Side-chain changes in an antibody Fv against an ASCH domain-containing protein

An arginine projects from a strand of this ASCH domain-containing protein into the antibody's combining site, where it meets acidic and aromatic side chains. Nothing here is measured in a laboratory: the structures are predicted, and each effect is judged by computation.

Target sequence: MSTLHLTLKKQWFDMILSGVKTEEYRDIKPYYNLRLIGKEYDSVIFRNGYARDAPRLTIELKSIRFGTGKPEWGAEANKKYFVLYLGKIINTKNIDK

Starting Fv: VH: QVQLQESGAEVMKPGASVKISCKATGYSITLSFMEWMKQRPGGGLEYIGEILPASGGTYYNEKFKGKATFTADTSSNTAYMQLSSLTSEDSAVYYCARFKNFYRYWGQGTTLTVSS VL: DIELTQSPATLSVTPGDSVSLSCRASQSILFMLHWYQQKSHEPPRLLIKYGKMLQSGIPSRFSGSGSGTDFTLSINSVETEDFGMYFCGQAFSNPYTFGGGTKLEIK

This is the structural model for those sequences.
């Protein structure tokens, strides 16, 4: 079982935490090419910020594909992304503090 | 090990419908997309479309809209493709495939023969 | 739809020869091209993913190169088990598409 670690701005973090947002997007660029392509992840840990005690959620990762995203979830219209299809929240940390 | 076991070969008459099954073992079908492909004699592969069993969401290649219907039964870990209004053009080998993180793992194929 | 054009349609070679198979896309697909081998009465077998990454368990005589629109599968010193069909497939956008194939056959 392998876990991907990513950082999210509060807006998107909160939408994933609430269950409203079921996809996350990353730019197609060398940094993400190296981290995502050829890797098998079963889950993602999203952090809201870089502090050691930043809010975190761990969530199922169903698949990673190329595609366009939803503007209401932070994608630019007609732009291609790595699309992370999310599942159930597995656990959370530091959400209220 | 991941395995995809498709239902056996089918011989069908024109106008009938057929339902091809794809049973997964070694993983839960709720963890990935399940794709379907068609290969006619002579070798060309065509992508029919896909289902994400966790949500029931589907995508159909326009060429197969109205022809193919995907379902999944998560309790039996099995995906299904129904082909309707069969014609001789539907005679082919049909593959299911697990698609996760840019990878495909293929089933063994189901041969469908449509003849009068 | 993104068209993939494979050439040549047939390669006739003697074991020990080295060959290159071409796949050209009708528009850029970045590196999102996979190569498959298919033997008679078998499902396709993944050889190369993302244009150049060798799939686990595939012999090192297979290699891939290219990006954008032009991709090449190379086989260094063809062995008898390598004869069969070779397909490229793109995973850049739906509907996903495949090339028409190259038949590698014994001379």

Numbering runs sequentially along each chain. Residues marked heavy or light are the antibody's, and all other numbered residues are the target's. The arginine, R65, begins in salt bridges with heavy E35 and E50. Nearby lie basic K62, acidic D42 and a hydrophobic patch formed by I37, F66 and F82. Each mutant is built on, and compared with, the best design so far, called the incumbent.

(1) The change is A to D at heavy position 54, in CDR-H2, where the alanine rests against K62. The mutant is predicted to strengthen binding and becomes the incumbent. The aspartate forms a salt bridge with K62, which probably outweighs the loss of a hydrogen bond from the heavy T30 backbone to that lysine.

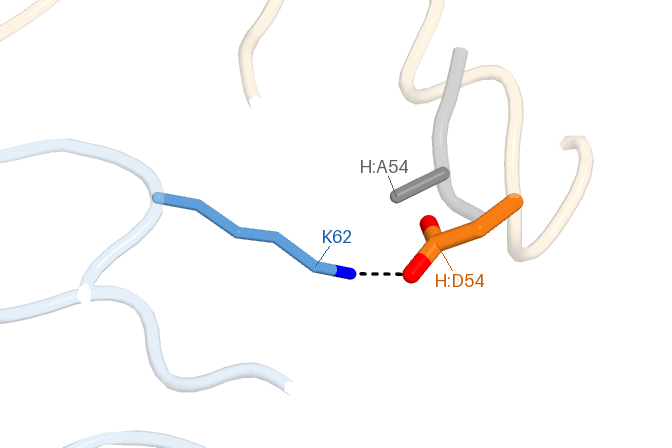
A to D at heavy position 54 beside K62, with the old side chain gray, the new one orange and target residues blue. The close-ups each come from a single predicted structure, whose polar contacts are dashed; only those that persist from model to model count as bonds in the text.

(2) Two CDR-L1 changes come together: F to Y at light position 31, which contacts I28 and I37, and M to A at light position 32, which contacts F66. The mutant scores above the incumbent and replaces it. The tyrosine hydrogen-bonds to helical N33 and lies against I37 and F66, while the alanine still reaches F66. The smaller neighbour may let the ring settle, but neither change is tested alone.

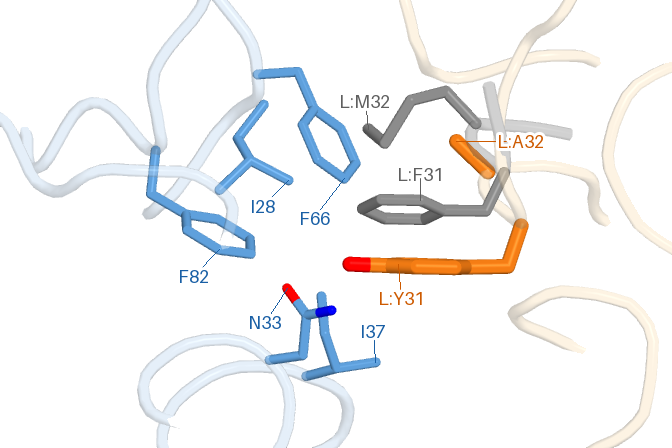
F to Y at light position 31 and M to A at light position 32, with I28, N33, I37 and F66.

(3) This mutant combines Y to F at light position 31, removing the hydroxyl that bonds to N33, with Y to V at light position 50, whose ring covers I37 and G38. Predicted binding is about the same, and the incumbent stays. The phenylalanine keeps the nonpolar contacts and adds I28; the valine retains only I37. Hydrophobic contact seems sufficient here, unless the changes offset each other.

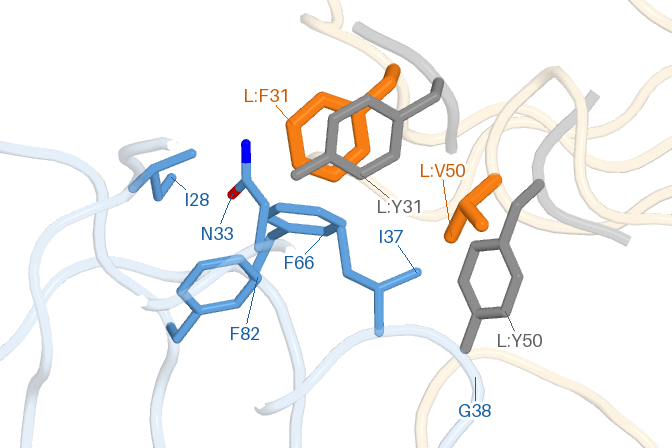
Y to F at light position 31 and Y to V at light position 50, with N33, I37, G38 and F66.

(4) S to A at heavy position 32, which grazes K62, accompanies F to T at light position 92, which lies against F66 and K80. The pair is predicted to destabilize the complex and is dropped. The alanine remains peripheral and the threonine only skims both partners. Lost aromatic packing is the likelier cause, despite a new salt bridge between light K49 and E40.

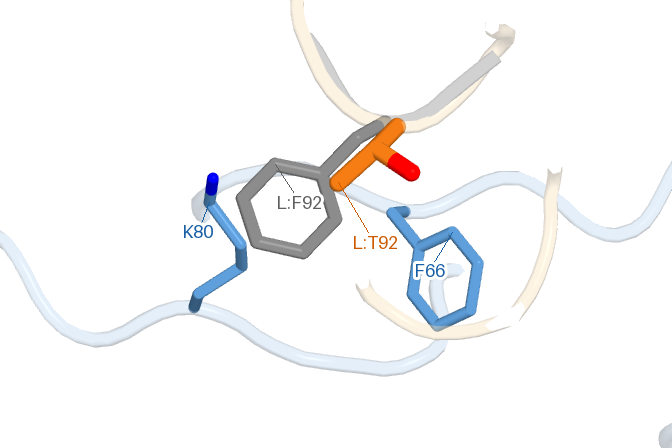
F to T at light position 92, with F66 and K80.

(5) The changes are L to F at heavy position 31, at the fringe of E60, L61 and K62, and Y to N at light position 96, which packs against R65. The mutant is expected to be a weaker binder and is set aside. The phenylalanine makes little contact, and the asparagine hardly reaches R65. The arginine plausibly benefits from an aromatic neighbour, although either change could be responsible.

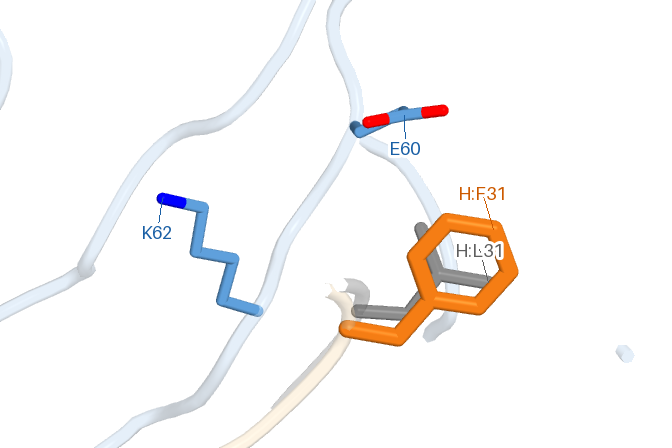
L to F at heavy position 31, with E60 and K62.

(6) L to W at the same peripheral heavy position 31 is paired with E to D at heavy position 35, a salt-bridge partner of R65. The mutant scores level with the incumbent, which remains. The tryptophan stays marginal, the shorter acid loses R65, and heavy F102 loses I64, R65 and F66. New contacts may compensate: heavy T30 bonds to K62, and heavy K100 reaches K62 and the Y41 backbone.

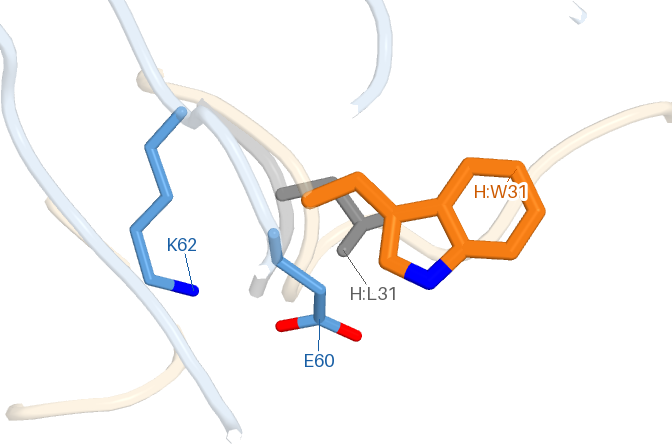
L to W at heavy position 31, with E60 and K62.

(7) The single change Y to R at light position 31 replaces the ring that contacts N33, I37 and F66. Predicted stability is essentially unchanged, and the tyrosine is kept. The arginine merely brushes I37, and heavy F102 slips off R65 and F66. The contacts do not explain this tolerance, which suggests that the tyrosine is dispensable.

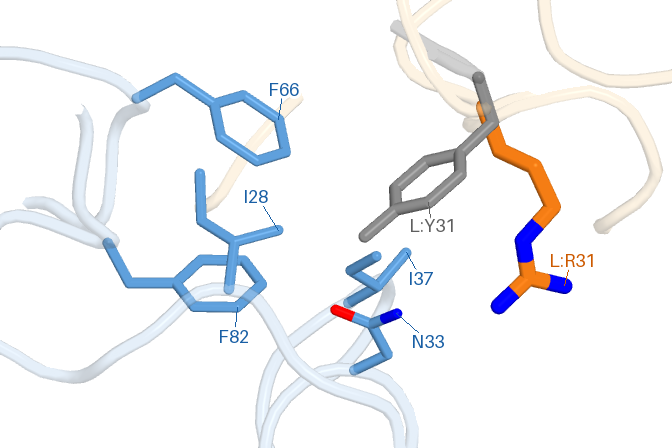
Y to R at light position 31, with N33, I37 and F66.

(8) Y to N at light position 50, over I37 and G38, comes with N to D at light position 94, at the edge of R65. Together they are predicted to weaken binding and are discarded. The asparagine keeps only I37, the aspartate forms no salt bridge, and heavy L52 loses K62. Since valine was tolerated at light position 50, polarity there may matter more than size, though the aspartate could equally be at fault.

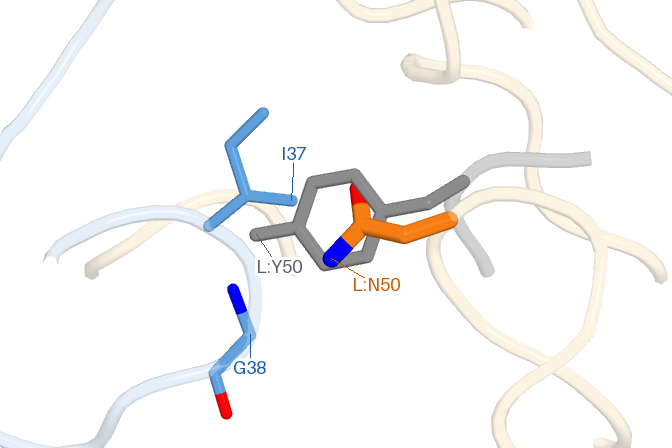
Y to N at light position 50, with I37 and G38.

(9) F to G at heavy position 102 removes a CDR-H3 ring that touches I37, I64, R65, F66 and F82. The mutant is expected to be a stronger binder and takes over as incumbent. Glycine makes no lasting contact, and light Y31 loses N33 and F66, while light K49 gains a hydrogen bond to the G38 backbone. These contacts hardly account for the gain; perhaps glycine relieves crowding or loop strain.

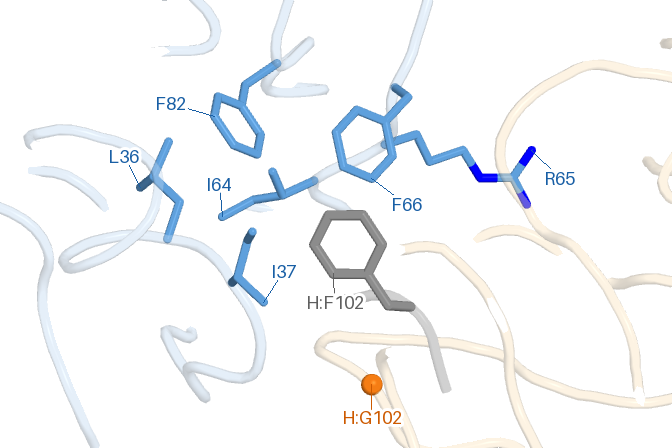
F to G at heavy position 102, with I37, I64, R65, F66 and F82.

(10) F to V at heavy position 33, which spans S63, R65 and Y85, is combined with A to I at light position 91, which grazes F66. The mutant scores far below the incumbent and is abandoned. The valine retains only R65, and the isoleucine remains marginal. Light Y31 recovers N33 and F66, while light K49 loses G38. Uncovering the strand surface is the likely cost, since valine cannot match a flat ring's reach.

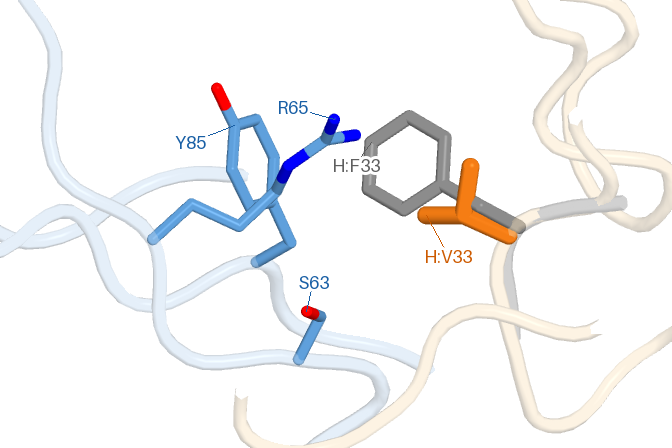
F to V at heavy position 33, with S63, R65 and Y85.

(11) The change is F to L at light position 92, whose ring meets F66 and K80 and whose backbone hydrogen-bonds to K80. It is predicted to weaken binding, so phenylalanine stays. Leucine keeps F66 but loses K80, and the light K49 bond to G38 disappears. Alongside the threonine result, this suggests that spanning both partners takes a broad ring.

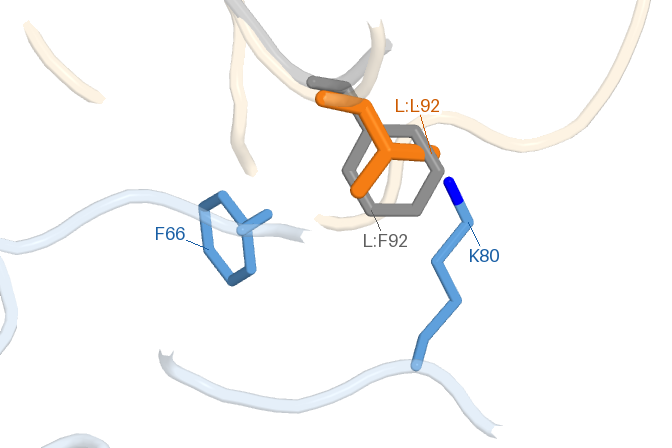
F to L at light position 92, with F66 and K80.

(12) L to E at heavy position 52 replaces a side chain in slight contact with K62 and Y85. Predicted binding hardly moves, and the incumbent stands. The glutamate forms a salt bridge with K62, heavy N101 bonds to the I64 backbone and light L30 meets F66, but heavy E35 loses R65. The exchanges may cancel, or another acid may add little beside heavy D54.

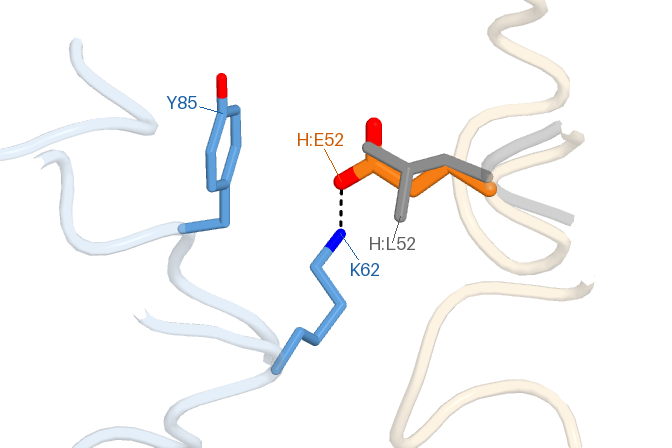
L to E at heavy position 52, with K62 and Y85.

(13) L to F at heavy position 31, near E60 and K62, now accompanies F to Y at heavy position 33, over S63, R65 and Y85. The mutant is expected to be a much weaker binder and is not retained. The phenylalanine stays peripheral and the tyrosine loses Y85. Hydrogen bonds from light K49 and F92 vanish, although heavy T30 regains K62. As with valine, losing Y85 may be costly, but phenylalanine at heavy position 31 also appeared in mutant 5 and cannot be cleared.

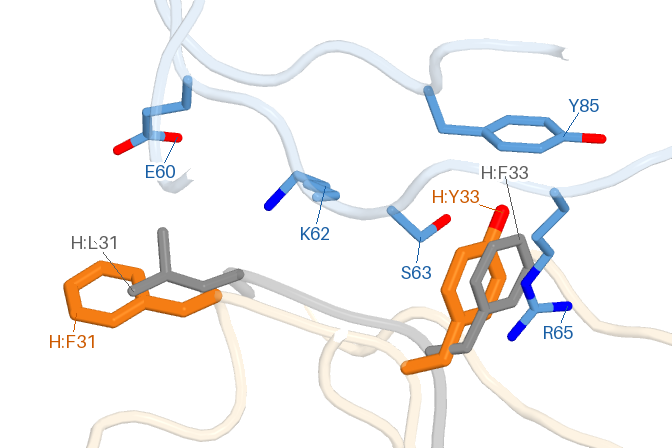
F to Y at heavy position 33 and L to F at heavy position 31, with K62, S63, R65 and Y85.

(14) The changes are L to S at heavy position 31, which skims E60 and K62, and F to S at heavy position 99, which now only brushes S63. They are predicted to stabilize the complex, and both enter the incumbent. Heavy S31 remains marginal, whereas heavy S99 hydrogen-bonds to R65, and heavy N101 gains bonds to S63 and the I64 backbone. Trading an underused ring for a polar partner of the arginine probably helps, though the changes are not separated.

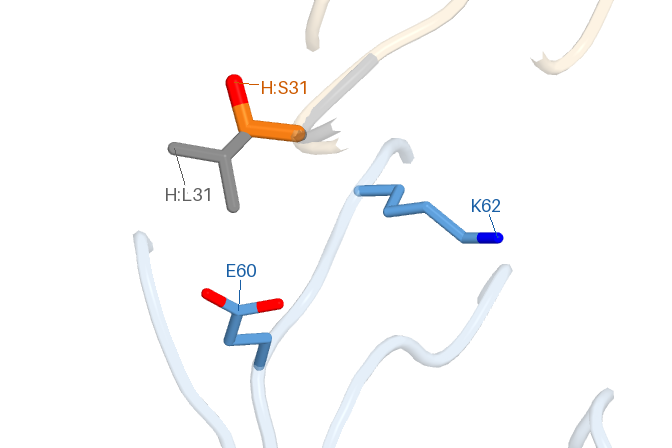
L to S at heavy position 31, with E60 and K62.

(15) N to Y at heavy position 101, which hydrogen-bonds with Y41, S63 and I64, joins A to I at light position 91, beside F66. The mutant scores above the incumbent, and both changes are kept. The tyrosine lies along E40 and D42 and hydrogen-bonds to D42, while the isoleucine still only grazes F66. Light Y31 regains F66; light K49 loses its E40 salt bridge, light Y50 loses G38, and light Y96 loses a hydrogen bond to R65. The tyrosine's fit to the acidic loop is the likelier benefit. The isoleucine's presence here also points toward valine as the problem in mutant 10.

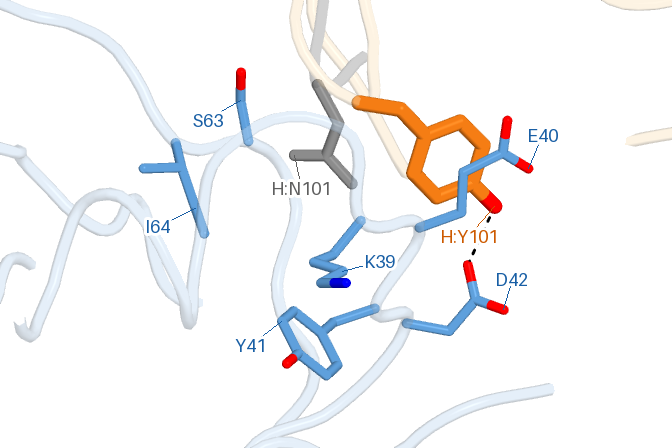
N to Y at heavy position 101, with E40, Y41, D42, S63 and I64.

Mutant 15 is the best design overall and is expected to be a far stronger binder than the starting Fv. It carries heavy S31, D54, S99, Y101 and G102, with light Y31, A32 and I91.

Final Fv: VH: QVQLQESGAEVMKPGASVKISCKATGYSITSSFMEWMKQRPGGGLEYIGEILPDSGGTYYNEKFKGKATFTADTSSNTAYMQLSSLTSEDSAVYYCARSKYGYRYWGQGTTLTVSS VL: DIELTQSPATLSVTPGDSVSLSCRASQSILYALHWYQQKSHEPPRLLIKYGKMLQSGIPSRFSGSGSGTDFTLSINSVETEDFGMYFCGQIFSNPYTFGGGTKLEIK

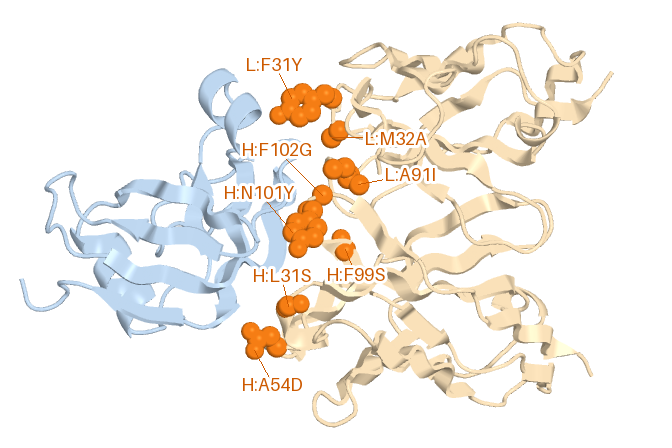
The final complex, with the target pale blue, the binder pale orange and side chains that differ from the start as orange spheres.

The predictions favor surrounding R65 with acids at heavy positions 35 and 50, a small hydrogen-bonding residue at heavy position 99, and rings at heavy position 33 and light position 96. Phenylalanine is preferred at heavy position 33, where it reaches Y85, and at light position 92, where it spans F66 and K80. An aspartate at heavy position 54 pairs with K62 and, in the final model, K88. The acidic loop suits lysine at heavy position 100 and tyrosines at heavy positions 101 and 103, while I37 accepts varied, largely nonpolar cover from the light chain.

The same predictions argue against replacing either of those phenylalanines, against restoring the ring at heavy position 102 and, less certainly, against asparagine at light positions 50 and 96. Extra bulk at heavy position 31 and another acid beside K62 show no computed benefit. Of these preferences, only those at heavy positions 54 and 102 and light position 92 rest on single changes that shift the outcome.